Biochemist: The target is a carrier domain-containing protein from an unclassified Streptomyces, possibly just one domain of it. Where does our nanobody sit?

Target sequence: MSVSKQAFTDERAPYDEFMKELWAEVLGVEIDYDRGFLDNGGDSFRAVQIVNRVFEETGKEIDYLDVLEAQSPGALSRLLASAPSGR

Starting nanobody: QVQLQESGGGLVQAGGSLRLSCAASGGLSRFSPMAWFRQAPGKAREFAAGINWNGSRIDYEDSVKGRFTISRDNAKNTMYLQMNSLKPEDTAVYYCAARKYYISDDLYPEEEYEYWGKGTQVTVSS

Predicted starting complex, target first:
Amino acid sequence: MSVSKQAFTDERAPYDEFMKELWAEVLGVEIDYDRGFLDNGGDSFRAVQIVNRVFEETGKEIDYLDVLEAQSPGALSRLLASAPSGR
Amino acid sequence: QVQLQESGGGLVQAGGSLRLSCAASGGLSRFSPMAWFRQAPGKAREFAAGINWNGSRIDYEDSVKGRFTISRDNAKNTMYLQMNSLKPEDTAVYYCAARKYYISDDLYPEEEYEYWGKGTQVTVSS
């Protein structure tokens, strides 16, 4: 049996849409994708929420400081793609 | 506790159509990938179709591609499988499956699915 894989749509950034949606949900606002977490209204409390949700949804651990310092959802997405899986 | 419930199975003539539904309850994340697997009589259970959380990634087993369409409605926490142009070889128990985690890898490996429904029978007569 063979399975056809969907062609690469953007394998360099497989978490981009996930991260955009997660920021919008946690921050409760429309996200400017060219701005960082703090510039979109984030704070340390919500950064911890992002860390917890990322672990819940992907099994990967990221540092809350990386969330606070993220300059865009895409930057955090790429950091997540490189993080080791706890699986 | 996450539960998956399939519905929509039944008996249909070759060339016909069926739409399967899989309702998730008990706190399945809307980001969890979901899939349909099927087990024909006397055969191992095999991947049929899978879909990630927003539909941007969809995988099909080759023999169903072009005839089956997987979709999901996250507001209802429900996945669907539209099965067109059915053939007798599509006869199987169809299982809904879901992953605990969003994973950017392929959707077809059965061992990556933690949650399973009880299955719904699809029988295609000639």

Structural biologist: On a largely helical, acidic surface, where target E17, E21, E25, E56 and E57 accompany the rings of P14, Y15 and F18. Numbering is sequential along each chain, with no antibody scheme. All structures and outcomes here are computed predictions, assessed at the interface rather than measured.

Biochemist: What does F31→R/Y102→S do to the nanobody?

Structural biologist: In CDR1, F31 rests against target F18, E21 and E57. In CDR3, Y102 touches target Y15 and T58 and hydrogen-bonds to the backbones of P14 and E57. The mutant is predicted to bind far worse and has no reliable placement. Losing aromatic packing probably hurts, though either change could be responsible.

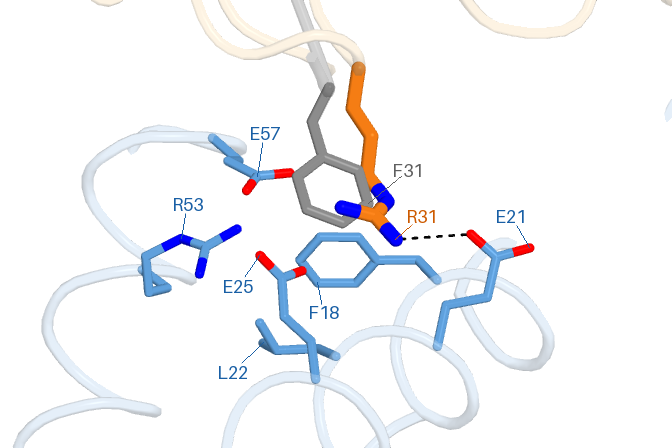
F31→R near target F18, E21 and E57, with the old side chain gray, the new one orange and target residues blue. Dashes in these pictures mark polar contacts in a single prediction; the discussion ignores those that don't recur across predictions.

Biochemist: And F31→G/Y101→F/Y108→S?

Structural biologist: Besides F31, this alters CDR3's Y101, which lies across target E56 through G59 and R87, and Y108, which touches target V3. It is far inferior by the score, with an uncertain pose. Glycine plausibly leaves a gap where F31's ring sits.

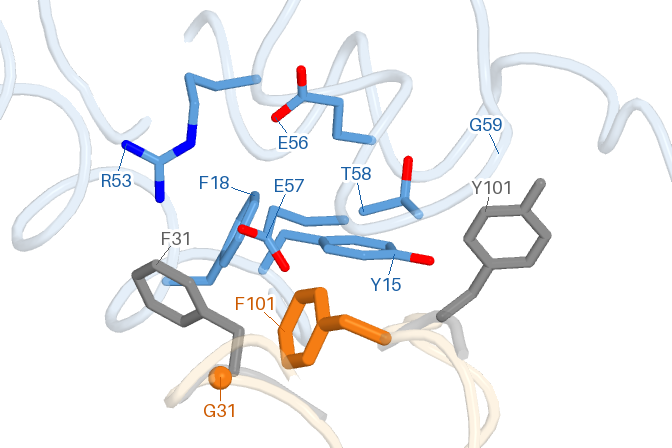
Y101→F/F31→G laid onto the earlier pose, near target Y15, F18 and E57.

Biochemist: What about R57→T/Y101→W/Y108→N?

Structural biologist: The same tyrosines change along with CDR2's R57, which grazes target K5, Q6 and E11. Predicted binding is worse, and the new contacts are too uncertain to explain why.

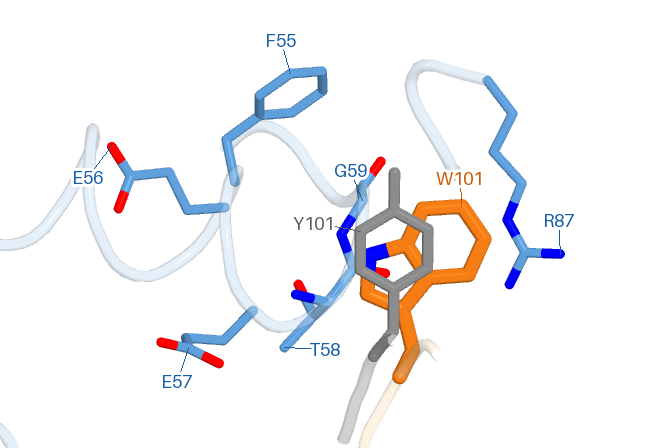
Y101→W beside target F55 through G59 and R87.

Biochemist: How does I58→T fare alone?

Structural biologist: I58, in CDR2, only brushes target Q6. The mutant is predicted to bind far worse, without a dependable pose. So faint a contact doesn't explain that.

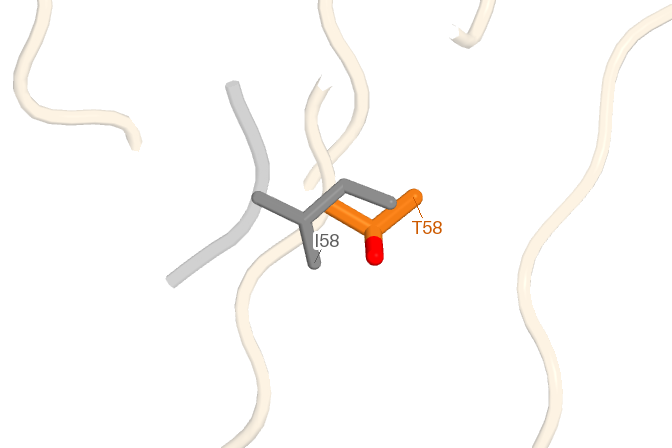
I58→T, with no target residue close enough to draw.

Biochemist: And S29→R/R57→G?

Structural biologist: S29, in CDR1, hydrogen-bonds to target E57, while binder R57 is peripheral. By the score this is far inferior, and its placement is unresolved. Despite its complementary charge, arginine may be too long to replace serine, or glycine may loosen CDR2.

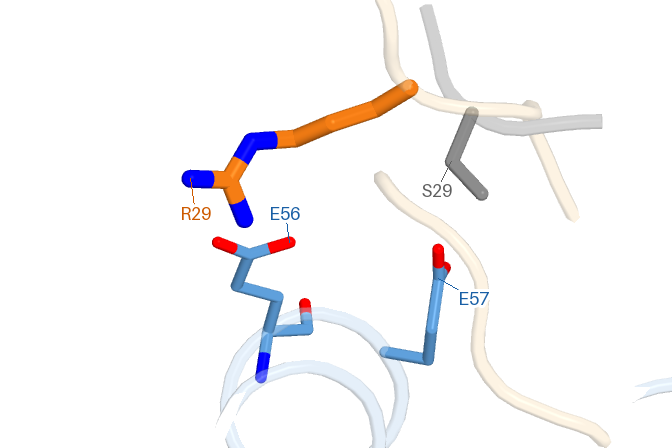
S29→R laid onto the earlier pose, near target E56 and E57.

Biochemist: What happens with R99→P?

Structural biologist: R99, in CDR3, has no consistent target contact. This mutant is predicted to bind better and becomes the current lead. Proline has no such contact either. It might restrain the loop in a useful shape, but the contacts don't show that.

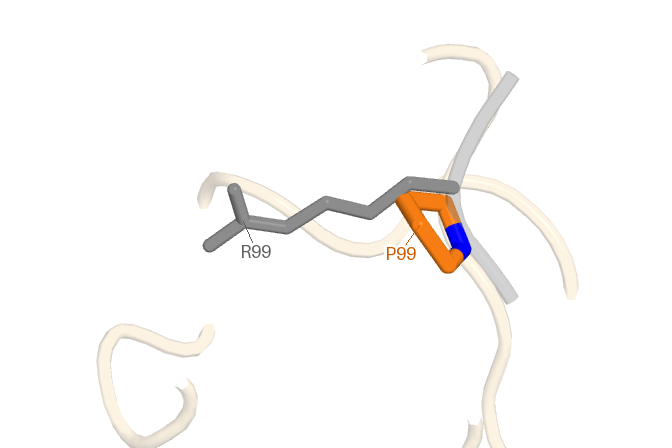
R99→P, with no target residue within drawing range.

Biochemist: On that background, W53→Y?

Structural biologist: W53, in CDR2, leans on target E17 and E21. Tyrosine is inferior by the score. It touches and hydrogen-bonds to E21 but loses E17, and binder R30 stops packing against E21. Tryptophan's broader ring seems worth more than the new bond.

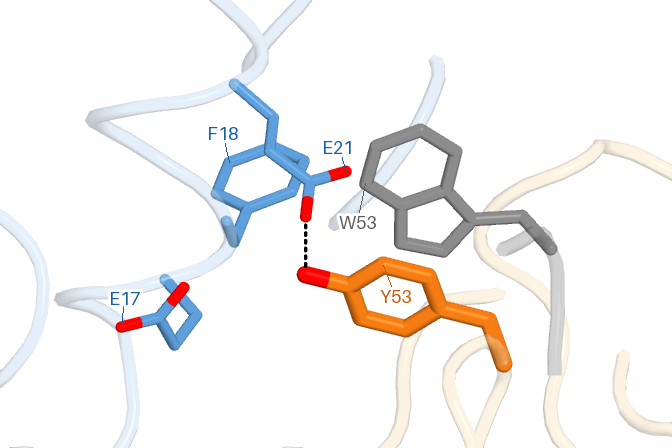
W53→Y beside target E17, F18 and E21.

Biochemist: How about R30→N/Y101→F?

Structural biologist: R30, in CDR1, lies against target E21 and forms salt bridges with E21 and E25. Binder Y101 covers target E57 through G59 and R87. Predicted binding is far worse, with no trustworthy pose. Neutral asparagine cannot make those bridges, a likely cost, although Y101's hydroxyl disappears too.

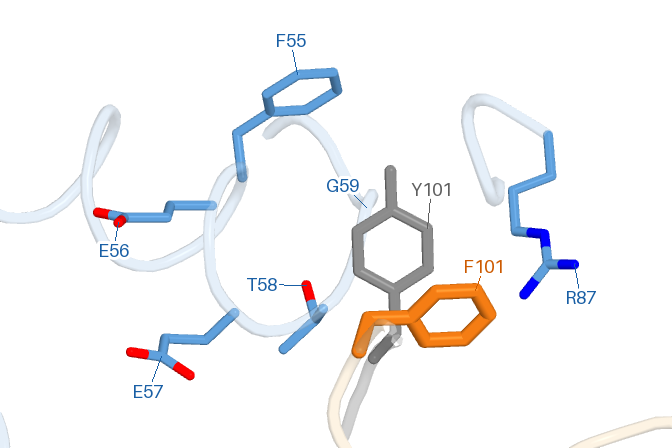
Y101→F laid onto the earlier pose, near target E57, T58 and R87.

Biochemist: And S32→V/E111→S?

Structural biologist: Neither S32 in CDR1 nor E111 in CDR3 steadily touches the target. The pair is superior by the score and joins R99→P in the current lead. The replacements also lack steady contacts. Shedding negative charge might suit an acidic target, but neither change is tested alone.

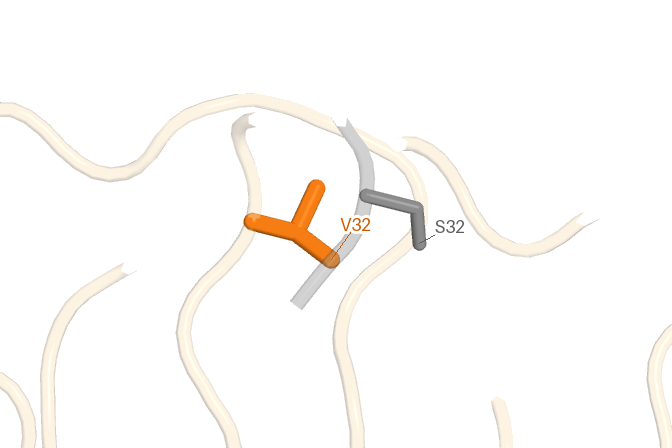
S32→V, with no target residue near enough to show.

Biochemist: What about I58→T/P109→E/E114→A?

Structural biologist: Binder I58 skims target Q6 and A7, while P109 and E114 in CDR3 have no regular partner. Predicted binding is about the same, so the current lead stays. The pose shifts, and no replacement holds a contact. Threonine at 58 appears tolerable in this context.

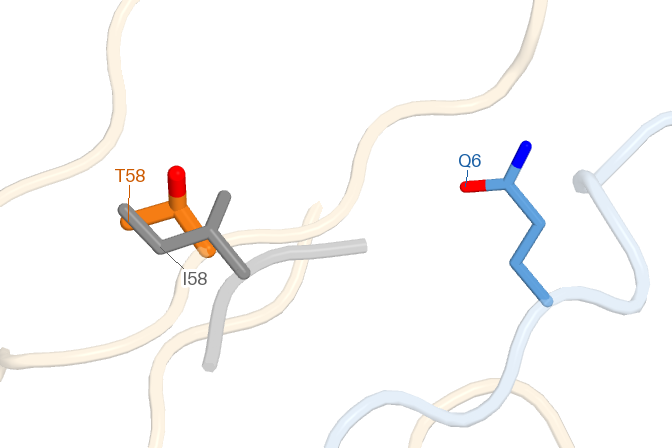
I58→T near target Q6.

Biochemist: And N54→S/Y101→F/Y108→S?

Structural biologist: N54, in CDR2, grazes target E17; binder Y101 covers target E56 through G59, and binder Y108 meets target V3. The mutant is predicted to bind worse. S54 gains a hydrogen bond to E17 and F101 keeps the packing, but S108 loses V3, and binder S104 loses a hydrogen bond to target Y15. The losses may outweigh the gain.

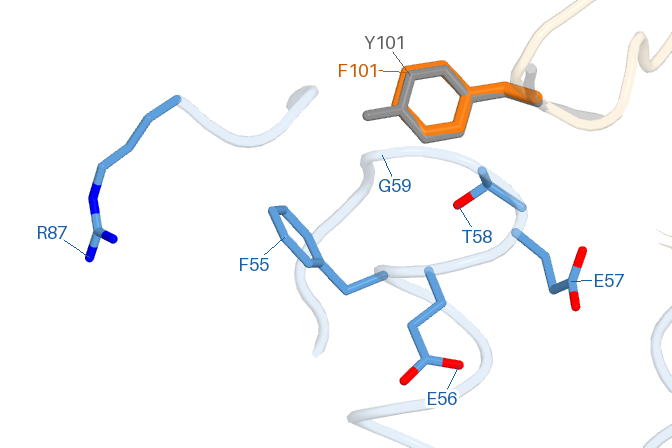
Y101→F alongside target E56 through G59.

Biochemist: How does F31→W/D59→G/Y101→F compare?

Structural biologist: Binder F31 and Y101 both meet target E57 and their other usual partners, while CDR2's D59 brushes target V3. The result is far inferior by the score and cannot be placed reliably. Tryptophan may crowd position 31, though the other changes could contribute.

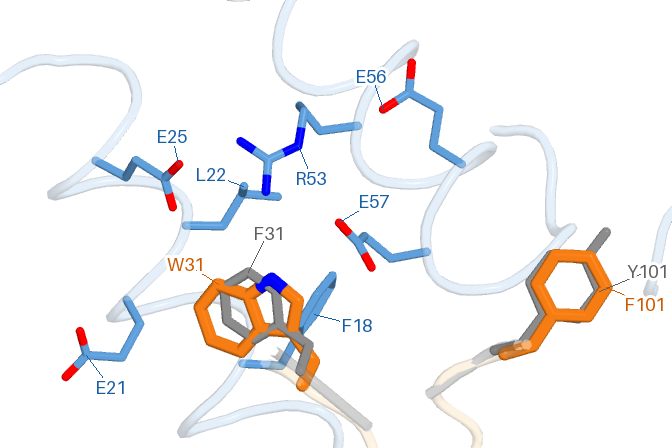
F31→W/Y101→F near target F18, E21, E56 and E57.

Biochemist: What of W53→R/R57→S/S104→D?

Structural biologist: Binder W53 covers target E17, F18 and E21, and binder R57 skims target T9 and E11. S104, in CDR3, touches target P14 and Y15, hydrogen-bonding to the latter. Predicted binding is far worse. In a shifted pose, R53 forms a salt bridge with target E21, S57 has no steady partner, and D104 keeps only P14. Binder R30 and Y101 lose packing against target E21 and E56, respectively. An added charge pair apparently cannot repay so much lost contact.

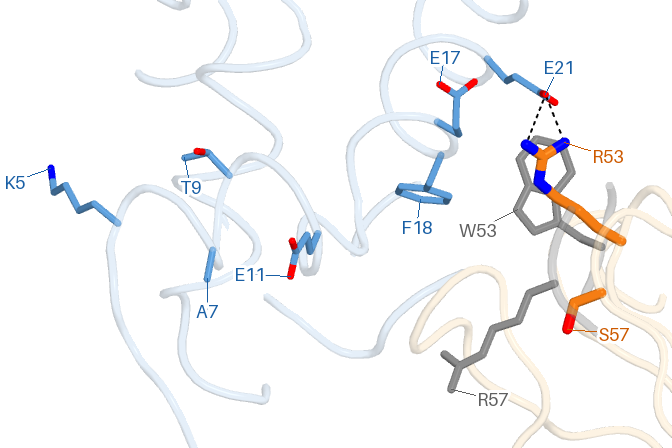
W53→R/R57→S near target T9, E11, E17, F18 and E21.

Biochemist: And I58→T/I103→S/Y108→L?

Structural biologist: Binder I58 grazes target Q6 and A7, CDR3's I103 has no stable contact, and binder Y108 touches target V3. This mutant is superior by the score and becomes the current lead. The pose shifts, and no replacement steadily touches the target. Binder Y101 loses target E56 and E57, and binder S104 loses its bond to target Y15, so the contacts leave the gain unexplained.

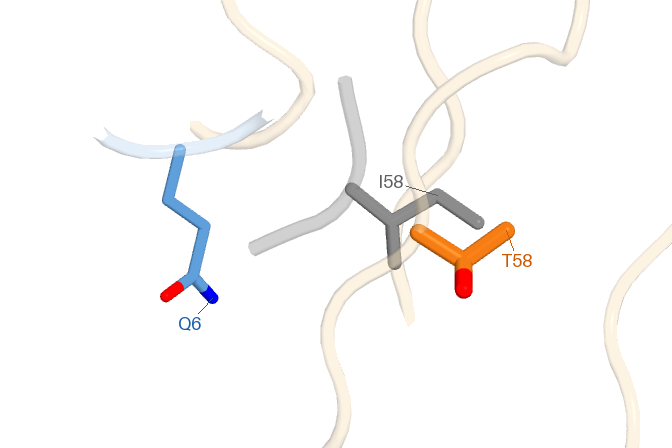
I58→T beside target Q6.

Biochemist: What does Y101→G do?

Structural biologist: Binder Y101 now rests on target T58, G59 and R87. Glycine is predicted to bind worse. It merely brushes target E57, and although binder W53 gains contact with target F18, that probably cannot replace the missing ring.

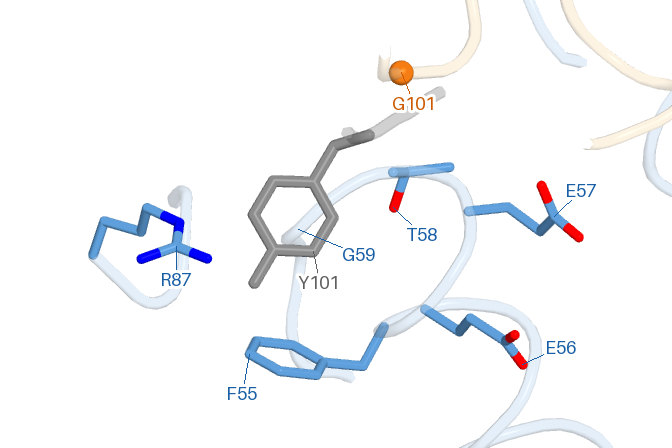
Y101→G near target E57, T58, G59 and R87.

Biochemist: How about S29→K/F31→W/Y101→Q?

Structural biologist: Along with Y101, this replaces S29, bonded to target E57, and F31, seated against target F18, E21 and E57. It is far inferior by the score, with no convincing pose. Larger side chains may fit this part of CDR1 poorly, but their effect isn't isolated.

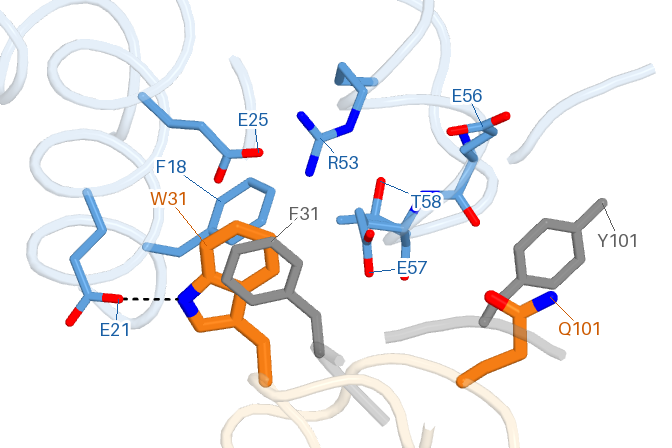
F31→W/Y101→Q near target F18, E21, E57 and T58.

Biochemist: And S29→Y/Y102→N?

Structural biologist: Both original residues hydrogen-bond to target E57, Y102 backbone to backbone. Y102 also bonds to target P14's backbone and nestles against target Y15 and F18. Predicted binding is far worse, and the placement is uncertain. Tyrosine may crowd position 29, while asparagine probably cannot span Y102's contacts.

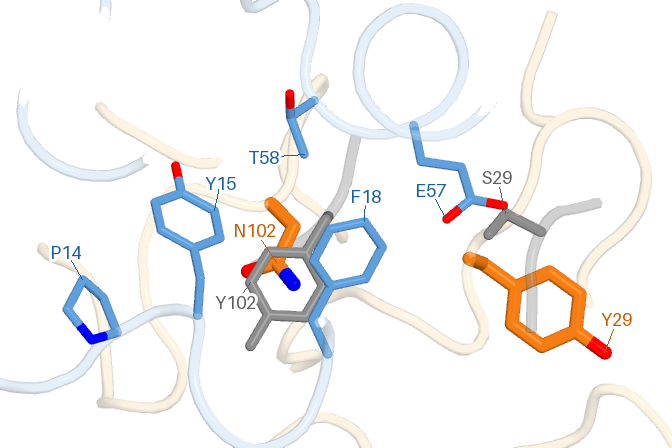
Y102→N/S29→Y near target P14, Y15, F18 and E57.

Biochemist: Which design comes out best overall?

Structural biologist: The current lead, carrying S32→V/I58→T/R99→P/I103→S/Y108→L/E111→S. It is predicted to bind far better than the start, with a confidently modelled interface.

Final sequence: QVQLQESGGGLVQAGGSLRLSCAASGGLSRFVPMAWFRQAPGKAREFAAGINWNGSRTDYEDSVKGRFTISRDNAKNTMYLQMNSLKPEDTAVYYCAAPKYYSSDDLLPESEYEYWGKGTQVTVSS

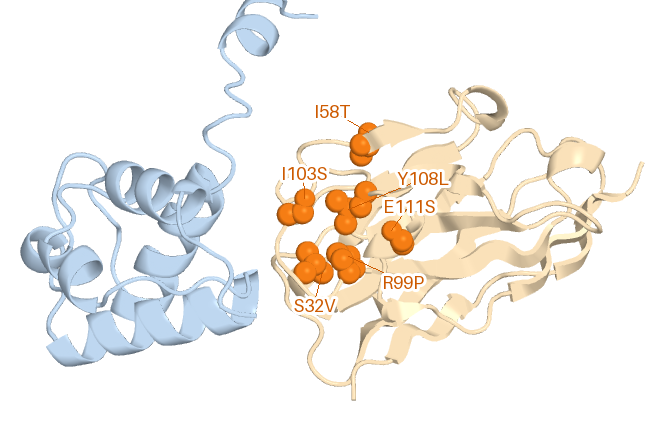
The final complex, with the target pale blue, the binder pale orange and side chains differing from the start as orange spheres.

Biochemist: So what does this target want from a binder?

Structural biologist: The predictions favor aromatic packing supported by polar contacts. Binder F31 covers target F18, E21 and E57, and binder W53 lays a broad ring against target E17 and E21. In CDR3, Y101 rests on target T58, G59 and R87, while Y102 combines backbone hydrogen bonds with packing against target Y15 and F18. Around them, small S29 bonds to target E57, positive R30 pairs with target E21 and E25, and small S104 meets target P14.

They disfavor shrinking the binder's rings at 53 and 101, each tested alone. Combined changes also argue against replacing F31 or Y102, enlarging S29 or neutralizing R30. The predicted gains come from keeping that core and varying loop positions with little or no target contact, where a change's effect can depend on its background.